Antibody variants against a Bacteroides Por secretion system sorting domain protein

The surface this antibody covers is a patch of beta strands, rich in valine and bearing a tyrosine, beside a loop that presents isoleucine, arginine and lysine. It belongs to a Por secretion system C-terminal sorting domain-containing protein from Bacteroides.

Target sequence: MEEHKSVTVKVDKAAGKIYVDGVLPNATLCLYHIRGKVVEVKQTQEESASFDLPCAGEYVLVVTHALSAPVVKQLVIE

Starting antibody Fv: VH: QVQLVQSGAEVKKPGASVKVSCKAFGYTFTDNDIHWVRQAPGQGLEWVGWILIKLGVARYAQKFQGRVTMTRDTSISTAYMELSRLRSDDTAVYYCARFNKDLEGAFDSWGQGTMVTVSS VL: DIQMTQSPSSVSASVGDRVTIACQASQYIDKYLNWYQQRPGKAPQLLIYKASSLHSGVPSRFSGSGSGTDFTLTINSLQPEDFATYYCQQERQLSWTFGGGTKLEIK

The two are predicted to dock like this:
């Protein structure tokens, strides 16, 4: 029985980071401004990833992997 | 010079599916996203969903979830919207529109529209 | 979803008149409000983005103002080609939503 983990996102203003957990190894993560351009794209070999905290605004995190459905999370950075 | 050219009108029976194409000209296709908006006869505009062209990932308005699929083929600069299990209230003109990221949003170019008529 | 309420639903005016169309958002949208013109039988066309920025090629008789929840589109010196339906649209939050439209008819 394979369990599907939920992707979780936490914003840590003190650390200046966005932490993403629950991804599959070799996932591609794209941080995308809701009205604008891609902020950053990265691939992780682990089950987690992080981004530097971008400017205040609204963002979408897109997580893709060959073996899973895409995950889309909306984020608000204050 | 930006232009979006859509496939022709379709007449469908309830329960069928329709796939509308939208070919982009005059810009780098992967630099901007495509949104789909529909308009029932005599009615206003309704957002159906969008596709992030660079990654091929789509998100849909809740009322269409489970019935709509948006895809693209970057080799021919073309986006697609497929709507399944059609019913009479899906009769509408379906538009593709470019979401211009350099303007920080806005639909600055629209296809000509594709009339989809669903009747028994 | 954010609801967008346009008023009036229709307006009749003469060439040369000044026309103002209102749009109200159900919650704060900052300046993320666009205006579109749709002539009969045609696709919508962008007029104004970010509340007040005039899109390239749009005549200067069109202007937009507002922020927060209350927005206006103004057409100074109405021309015959301005006969159309006008829609506001918010881009603060997905799903994008449109106002119900304002049909401008020429007397």
């Amino acid at each position: 029985m394979e369990e599907h983990k939920s992707v979780t996102v936490k914003v840590d203003k003190a650390a200046g980071k966005i932490y993403v957990d629950g991804v599959l190894p070799n996932a591609t993560l794209c941080l995308y401004h809701i009205r604008g351009k891609v902020v950053e794209v990265k691939q992780t070999q682990e089950e987690s990833a992080s981004f530097d905290l971008p400017c205040a605004g609204e963002y979408v995190l897109v997580v893709t992997h060959a073996l899973s459905a895409p995950v889309v999370k909306q984020l608000v950075i204050e | 010079q930006v232009q979006l050219v859509q496939s022709g009108a379709e007449v469908k029976k309830p329960g069928a599916s329709v796939k509308v194409s939208c070919k982009a000209f005059g810009y780098t296709f992967t630099d901007n996203d495509i949104h789909w908006v529909r308009q029932a006869p005599g009615q206003g505009l309704e957002w159906v969903g969008w596709i992030l062209i660079k990654l091929g990932v789509a998100r849909y308005a809740q009322k269409f979830q489970g019935r709509v699929t948006m895809t693209r083929d970057t080799s021919i600069s073309t986006a697609y919207m497929e709507l399944s299990r059609l019913r009479s209230d899906d009769t509408a003109v379906y538009y593709c529109a470019r979401f211009n990221k350099d303007l920080e949003g806005a639909f600055d170019s629209w296809g000509q529209g594709t009339m989809v008529t669903v009747s028994s | 979803d954010i609801q967008m309420t346009q008023s009036p639903s229709s307006v009749s005016a003469s060439v040369g008149d000044r026309v103002t169309i209102a749009c109200q958002a159900s919650q704060y949208i900052d300046k993320y409000l666009n205006w579109y013109q749709q002539r009969p039988g045609k696709a919508p066309q962008l007029l104004i983005y970010k509340a007040s920025s005039l899109h390239s090629g749009v005549p200067s008789r069109f202007s937009g103002s507002g922020s927060g929840t209350d927005f206006t589109l103004t057409i100074n010196s109405l021309q015959p080609e301005d006969f159309a339906t006008y829609y506001c649209q918010q881009e603060r939050q997905l799903s994008w939503t449109f106002g119900g439209g304002t049909k401008l008819e020429i007397k």

All structures and outcomes here come from computation, not from experiment. Antibody residues are marked VH or VL, and unmarked residues are the target's. Numbering runs sequentially along each chain. Each mutant is made from, and compared with, the best design so far, called the template.

1. Q: VH Gly105, in CDR-H3, shares a backbone-to-backbone hydrogen bond with Arg35. What does G105L do to binding? A: It weakens predicted binding, and the template stays. The mutant cannot be placed reliably on the target. Such a close backbone approach may leave no room for leucine.

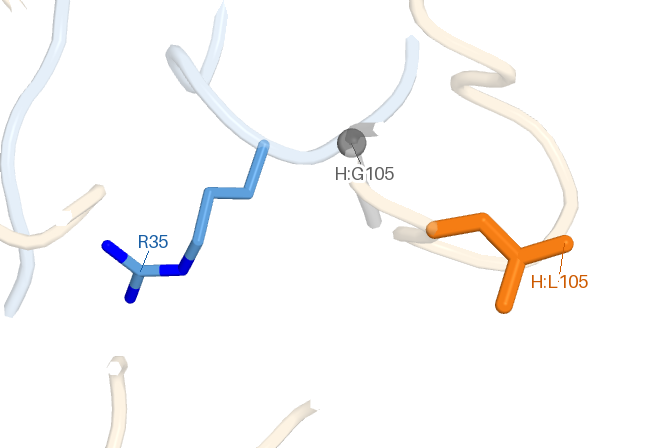
VH G105L beside Arg35, with the old residue gray, the new one orange and the target blue. Only one of the repeated predictions is pictured each time, with dashes for its possible hydrogen bonds; the description keeps to bonds found in a majority of the models.

2. Q: VH Leu52, in CDR-H2, rests against Tyr32. If I introduce L52I, does binding go down? A: No, it is predicted to go up, and this becomes the template. Isoleucine still meets Tyr32. VH Val57 shifts from Pro70 to Val72 and VL Leu94 gains a backbone hydrogen bond to Glu58, while VH Asp102 loses its salt bridge to Lys37 and VH Gly105 its bond to Arg35. Branching nearer the backbone may seat the antibody differently.

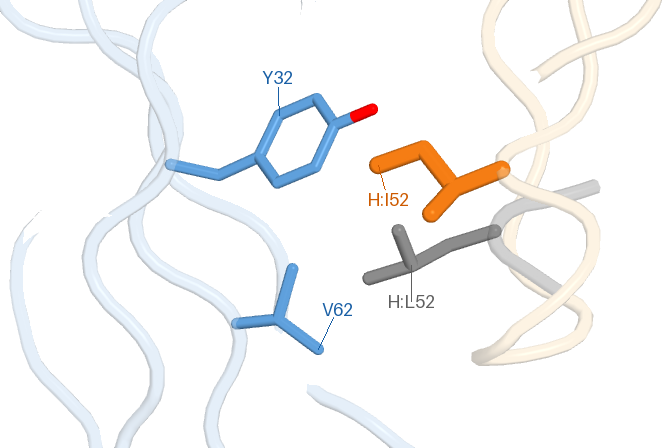
VH L52I with Tyr32 and Val62.

3. Q: VL Glu91, in CDR-L3, makes a backbone hydrogen bond to Arg35. Is binding lost with E91W? A: Yes, predicted binding declines sharply. No dependable complex emerges, perhaps because the large indole crowds the space around Arg35.

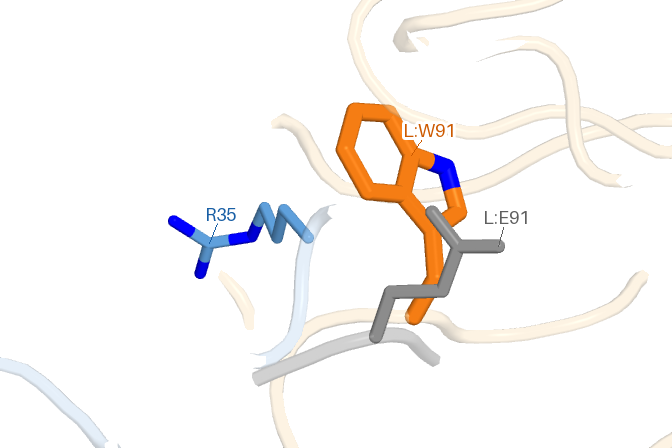
VL E91W beside Arg35.

4. Q: VH Phe99, in CDR-H3, lies against Arg35. How is binding affected by F99E? A: Very negatively, in the prediction, and the binding arrangement becomes uncertain. An acid near arginine sounds attractive, but burying a charge beside the target loop may cost more than pairing returns.

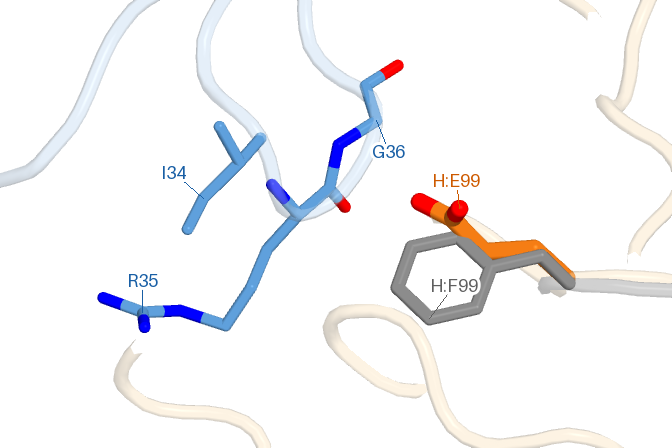
VH F99E laid onto the earlier design's pose, with Ile34, Arg35 and Gly36.

5. Q: In the present template, VH Gly105 only grazes Arg35. Should I worry about G105L here? A: Yes, binding is predicted to worsen greatly, with no convincing fit. The backbone bond is already absent, which suggests that glycine matters for its size or flexibility.

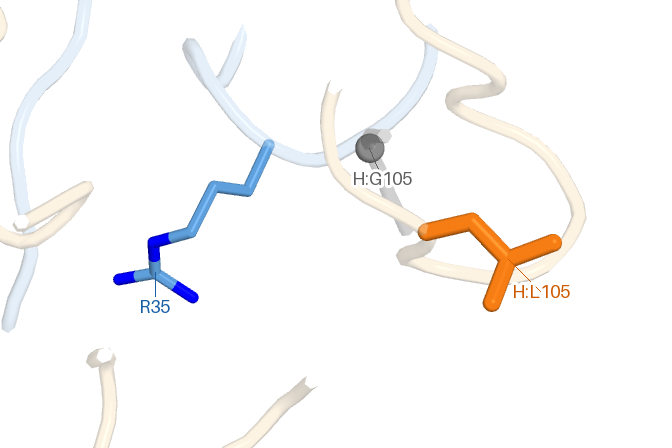
VH G105L next to Arg35.

6. Q: VH Lys101, in CDR-H3, leans on Gly36. What verdict describes the predicted binding consequence of K101H? A: Decline. Histidine keeps that contact and adds hydrogen bonds to Tyr32 and the Gly36 backbone, so the contacts do not explain the loss.

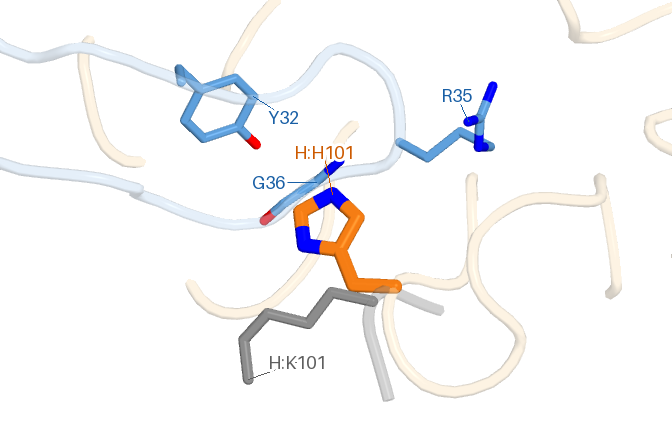
VH K101H with Tyr32, Arg35 and Gly36.

7. Q: VH Glu104, in CDR-H3, just brushes Arg35. What does E104R do to binding? A: It weakens computed binding. The new arginine is equally peripheral, and VH Lys101 gains a hydrogen bond to Tyr32. Repulsion from the positively charged target loop is a plausible cause of the drop.

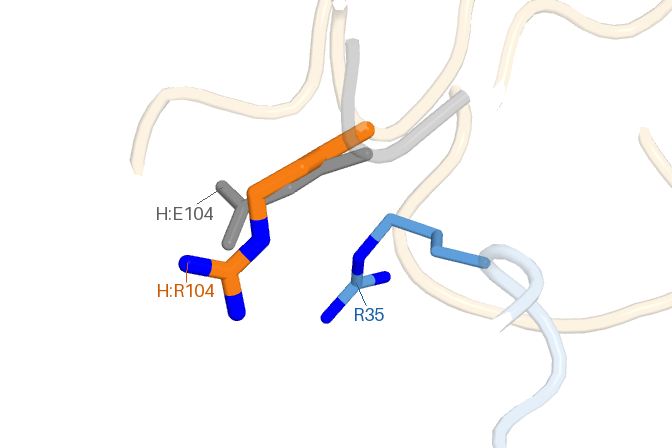
VH E104R beside Arg35.

8. Q: VH Phe99 presses on Arg35, which VH Gly105 scarcely reaches. If I introduce F99H and G105D together, does binding go down? A: Yes, predicted binding drops. Histidine only skims Ile34, and aspartate finds no lasting partner. Among other shifts, VH Lys101 gains contacts with Tyr32 and the Ile34 backbone, while VL Leu94 releases Ile34 and Glu58. Lost packing on Arg35 may matter, but neither change can be blamed alone.

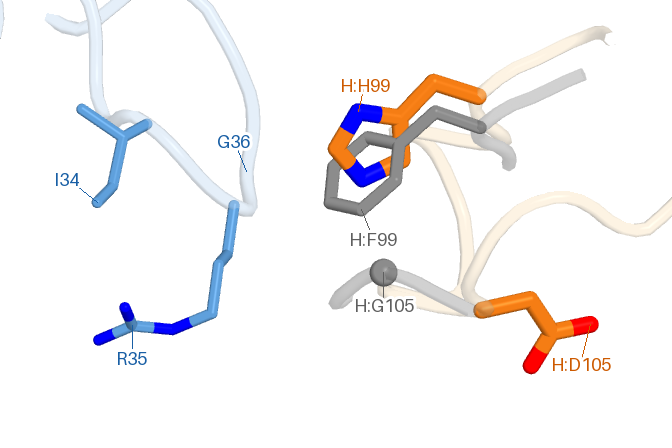
VH F99H and VH G105D with Ile34, Arg35 and Gly36.

9. Q: VL Glu91 still has its backbone hydrogen bond to Arg35. Is binding lost with E91N? A: No, a gain is predicted, and VL E91N joins VH L52I in the template. The bond persists. VH Leu55 now reaches Tyr32, VH Val57 reaches Pro70 and VH Lys101 reaches Lys37, although VH Asp33 loses its hydrogen bond to Tyr32. Asparagine, smaller than glutamate or tryptophan, may let the surfaces settle together.

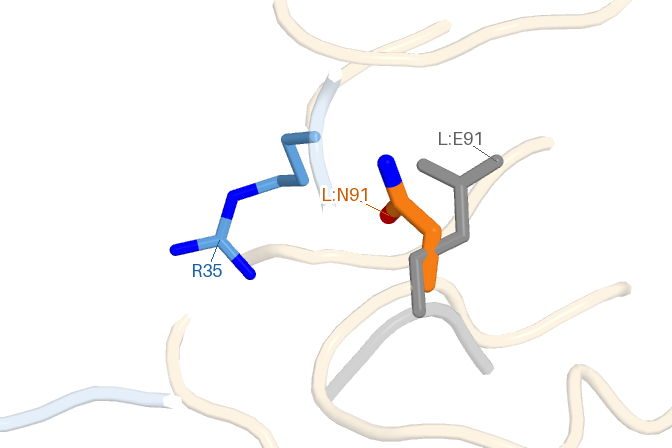
VL E91N beside Arg35.

10. Q: VH Trp50, in CDR-H2, lightly touches Ile34 and Val60. How is binding affected by W50K? A: Negatively, by a large computed margin, and no trustworthy complex results. Lysine probably suits these hydrophobic neighbours poorly, and the ring may also support the antibody's own loops.

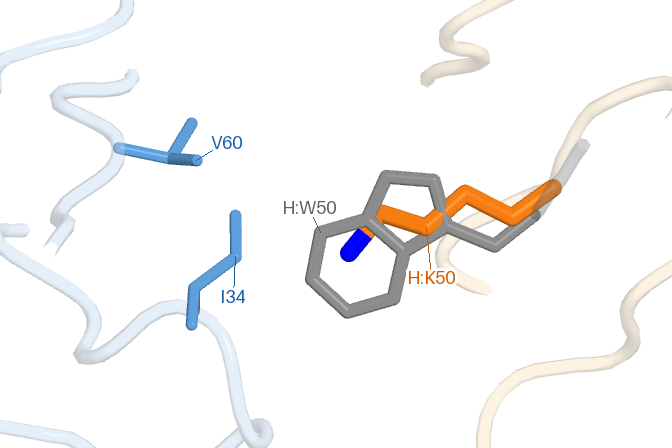
VH W50K with Ile34 and Val60.

11. Q: VH Asp102, in CDR-H3, now makes only glancing contact with Lys37. Should I worry about D102R? A: Yes, binding is predicted to worsen. Arginine holds no stable contact. VH Asp33 and VH Trp50 engage Tyr32, but VH Leu55 leaves it and VH Lys101 leaves Lys37. Again, replacing an acid with a base near the basic loop seems unfavorable.

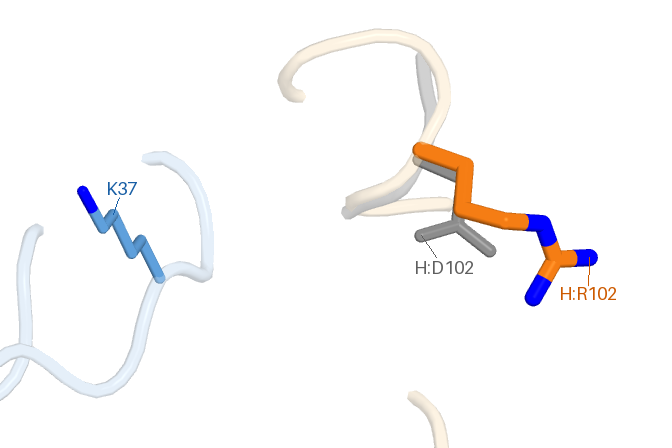
VH D102R beside Lys37.

12. Q: VH Gly105 sits at the edge of contact with Arg35. What is the predicted binding consequence of G105Y? A: Decline, and a steep one. The antibody finds no well-defined position. As with leucine, the likely problem is bulk in a tight space.

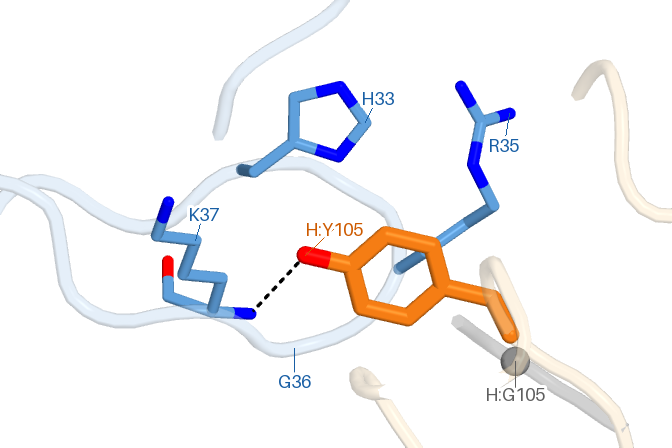
VH G105Y with His33, Arg35, Gly36 and Lys37.

13. Q: VH Leu55, in CDR-H2, covers Cys30, Tyr32 and Val62, while VH Phe99 meets Arg35. What do L55Y and F99I together do to binding? A: Nothing notable; predicted binding holds steady, and the template stays. Tyrosine keeps Cys30 and Val62, and isoleucine keeps Arg35. VH Asp33 engages Tyr32 and VH Trp50 settles on Val60, while VH Arg59 loses a hydrogen bond to Gln74. Both changes may be tolerated, or their effects may cancel.

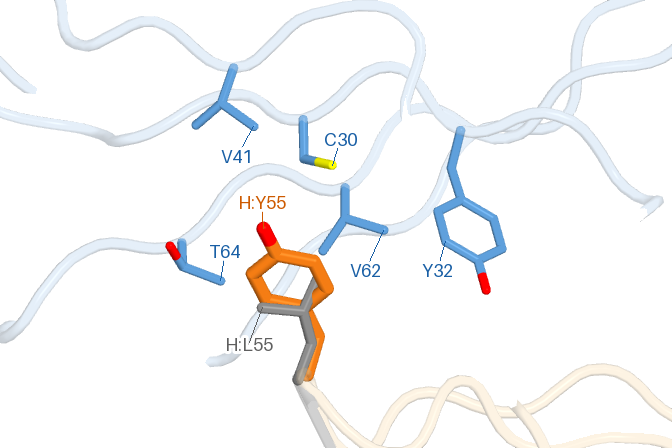
VH L55Y with Cys30, Tyr32, Val41, Val62 and Thr64.

14. Q: VH Trp50 remains in slight contact with Ile34 and Val60. If I introduce W50P, does binding go down? A: Yes, modelled binding drops. Proline has no consistent target partner. VH Phe99 gains Gly36, but VH Val57 and VH Arg59 lose Val72, and VH Lys101 loses Lys37. Removing the ring may leave a gap and unsettle CDR-H2.

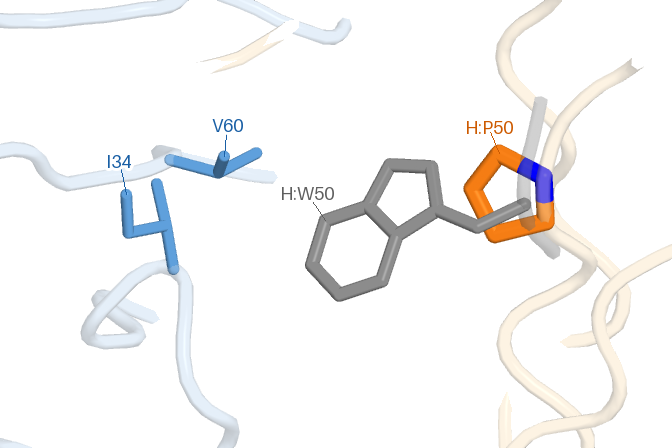
VH W50P with Ile34 and Val60.

15. Q: VH Ile52 rests on Tyr32, and VL Arg92, in CDR-L3, makes a backbone hydrogen bond to Arg35. Is binding lost with VH I52V plus VL R92K? A: Yes, predicted binding declines. Both contacts survive, but VH Leu55 slips from Tyr32 and VH Lys101 from Lys37. The smaller side chains may loosen nearby packing, though their separate effects are unknown.

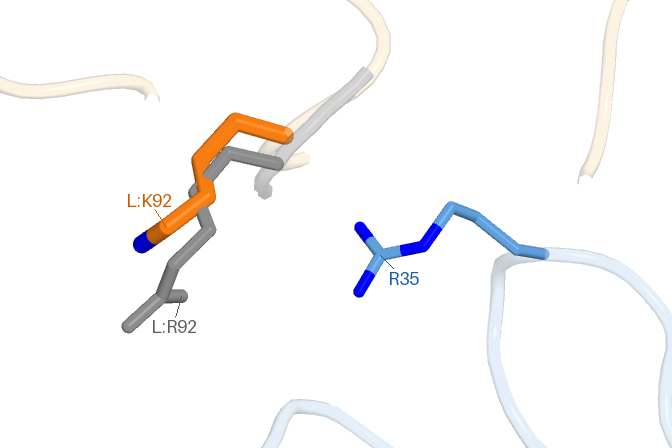
VL R92K beside Arg35.

16. Q: VH Phe99 lies against Arg35, and VL Gln93, in CDR-L3, hardly reaches Ile34 and Glu58. How is binding affected by VH F99Q with VL Q93H? A: Positively, in the prediction, and both enter the template. Glutamine stays against Arg35 and hydrogen-bonds to the backbone of Ile34 and Arg35. Histidine lies against Glu58 and hydrogen-bonds to it. VH Asp33 and VH Trp50 gain Tyr32 as VH Leu55 leaves it, while VL Arg92 loses its Arg35 bond and VL Leu94 leaves Ile34. Well-placed polar groups probably help, but the credit cannot be divided between the changes.

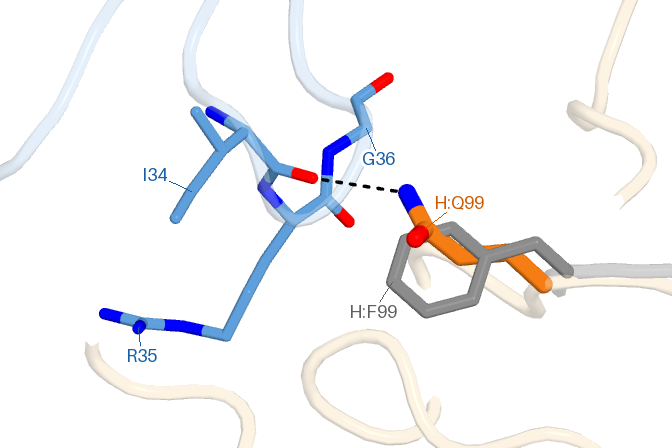
VH F99Q with Ile34, Arg35 and Gly36.

The best design carries VH L52I, VH F99Q, VL E91N and VL Q93H. It is predicted to bind far better than the start, with a confidently modelled interface.

Final sequence: VH: QVQLVQSGAEVKKPGASVKVSCKAFGYTFTDNDIHWVRQAPGQGLEWVGWIIIKLGVARYAQKFQGRVTMTRDTSISTAYMELSRLRSDDTAVYYCARQNKDLEGAFDSWGQGTMVTVSS VL: DIQMTQSPSSVSASVGDRVTIACQASQYIDKYLNWYQQRPGKAPQLLIYKASSLHSGVPSRFSGSGSGTDFTLTINSLQPEDFATYYCQQNRHLSWTFGGGTKLEIK

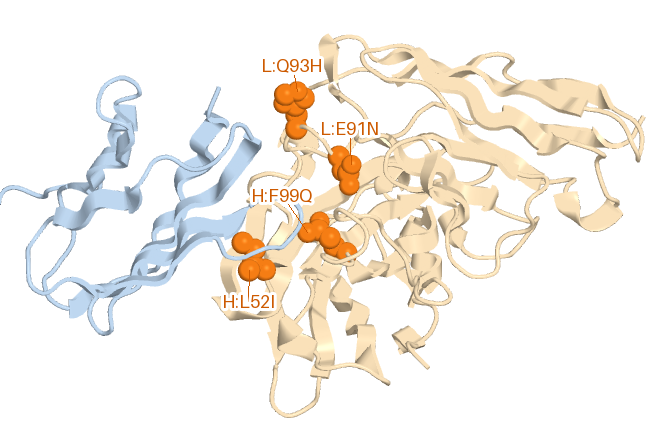
The whole final complex, with the target pale blue, the antibody pale orange and side chains that differ from the start as orange spheres.

On the target's strands, the predictions favor a mostly hydrophobic cover. VH Trp50 and VH Ile52 meet Tyr32, with VH Asp33 supplying a hydrogen bond. VH Leu55 covers Cys30 and Val62, and VH Val57 and VH Arg59 extend the contact to Val72. At Glu58, the favored design offers hydrogen bonds from VL His93 and the VL Leu94 backbone.

Around the target's loop, the predictions favor neutral amides at VH 99 and VL 91, which flank Arg35 along with VL Tyr32. VL Trp96 covers Ile34, and lysine at VH 101 lies along Gly36 and Lys37. They favor keeping glycine at VH 105 and tryptophan at VH 50, and avoiding a bulky ring at VL 91, glutamate at VH 99, histidine at VH 101 and arginine in place of the acids at VH 102 and VH 104.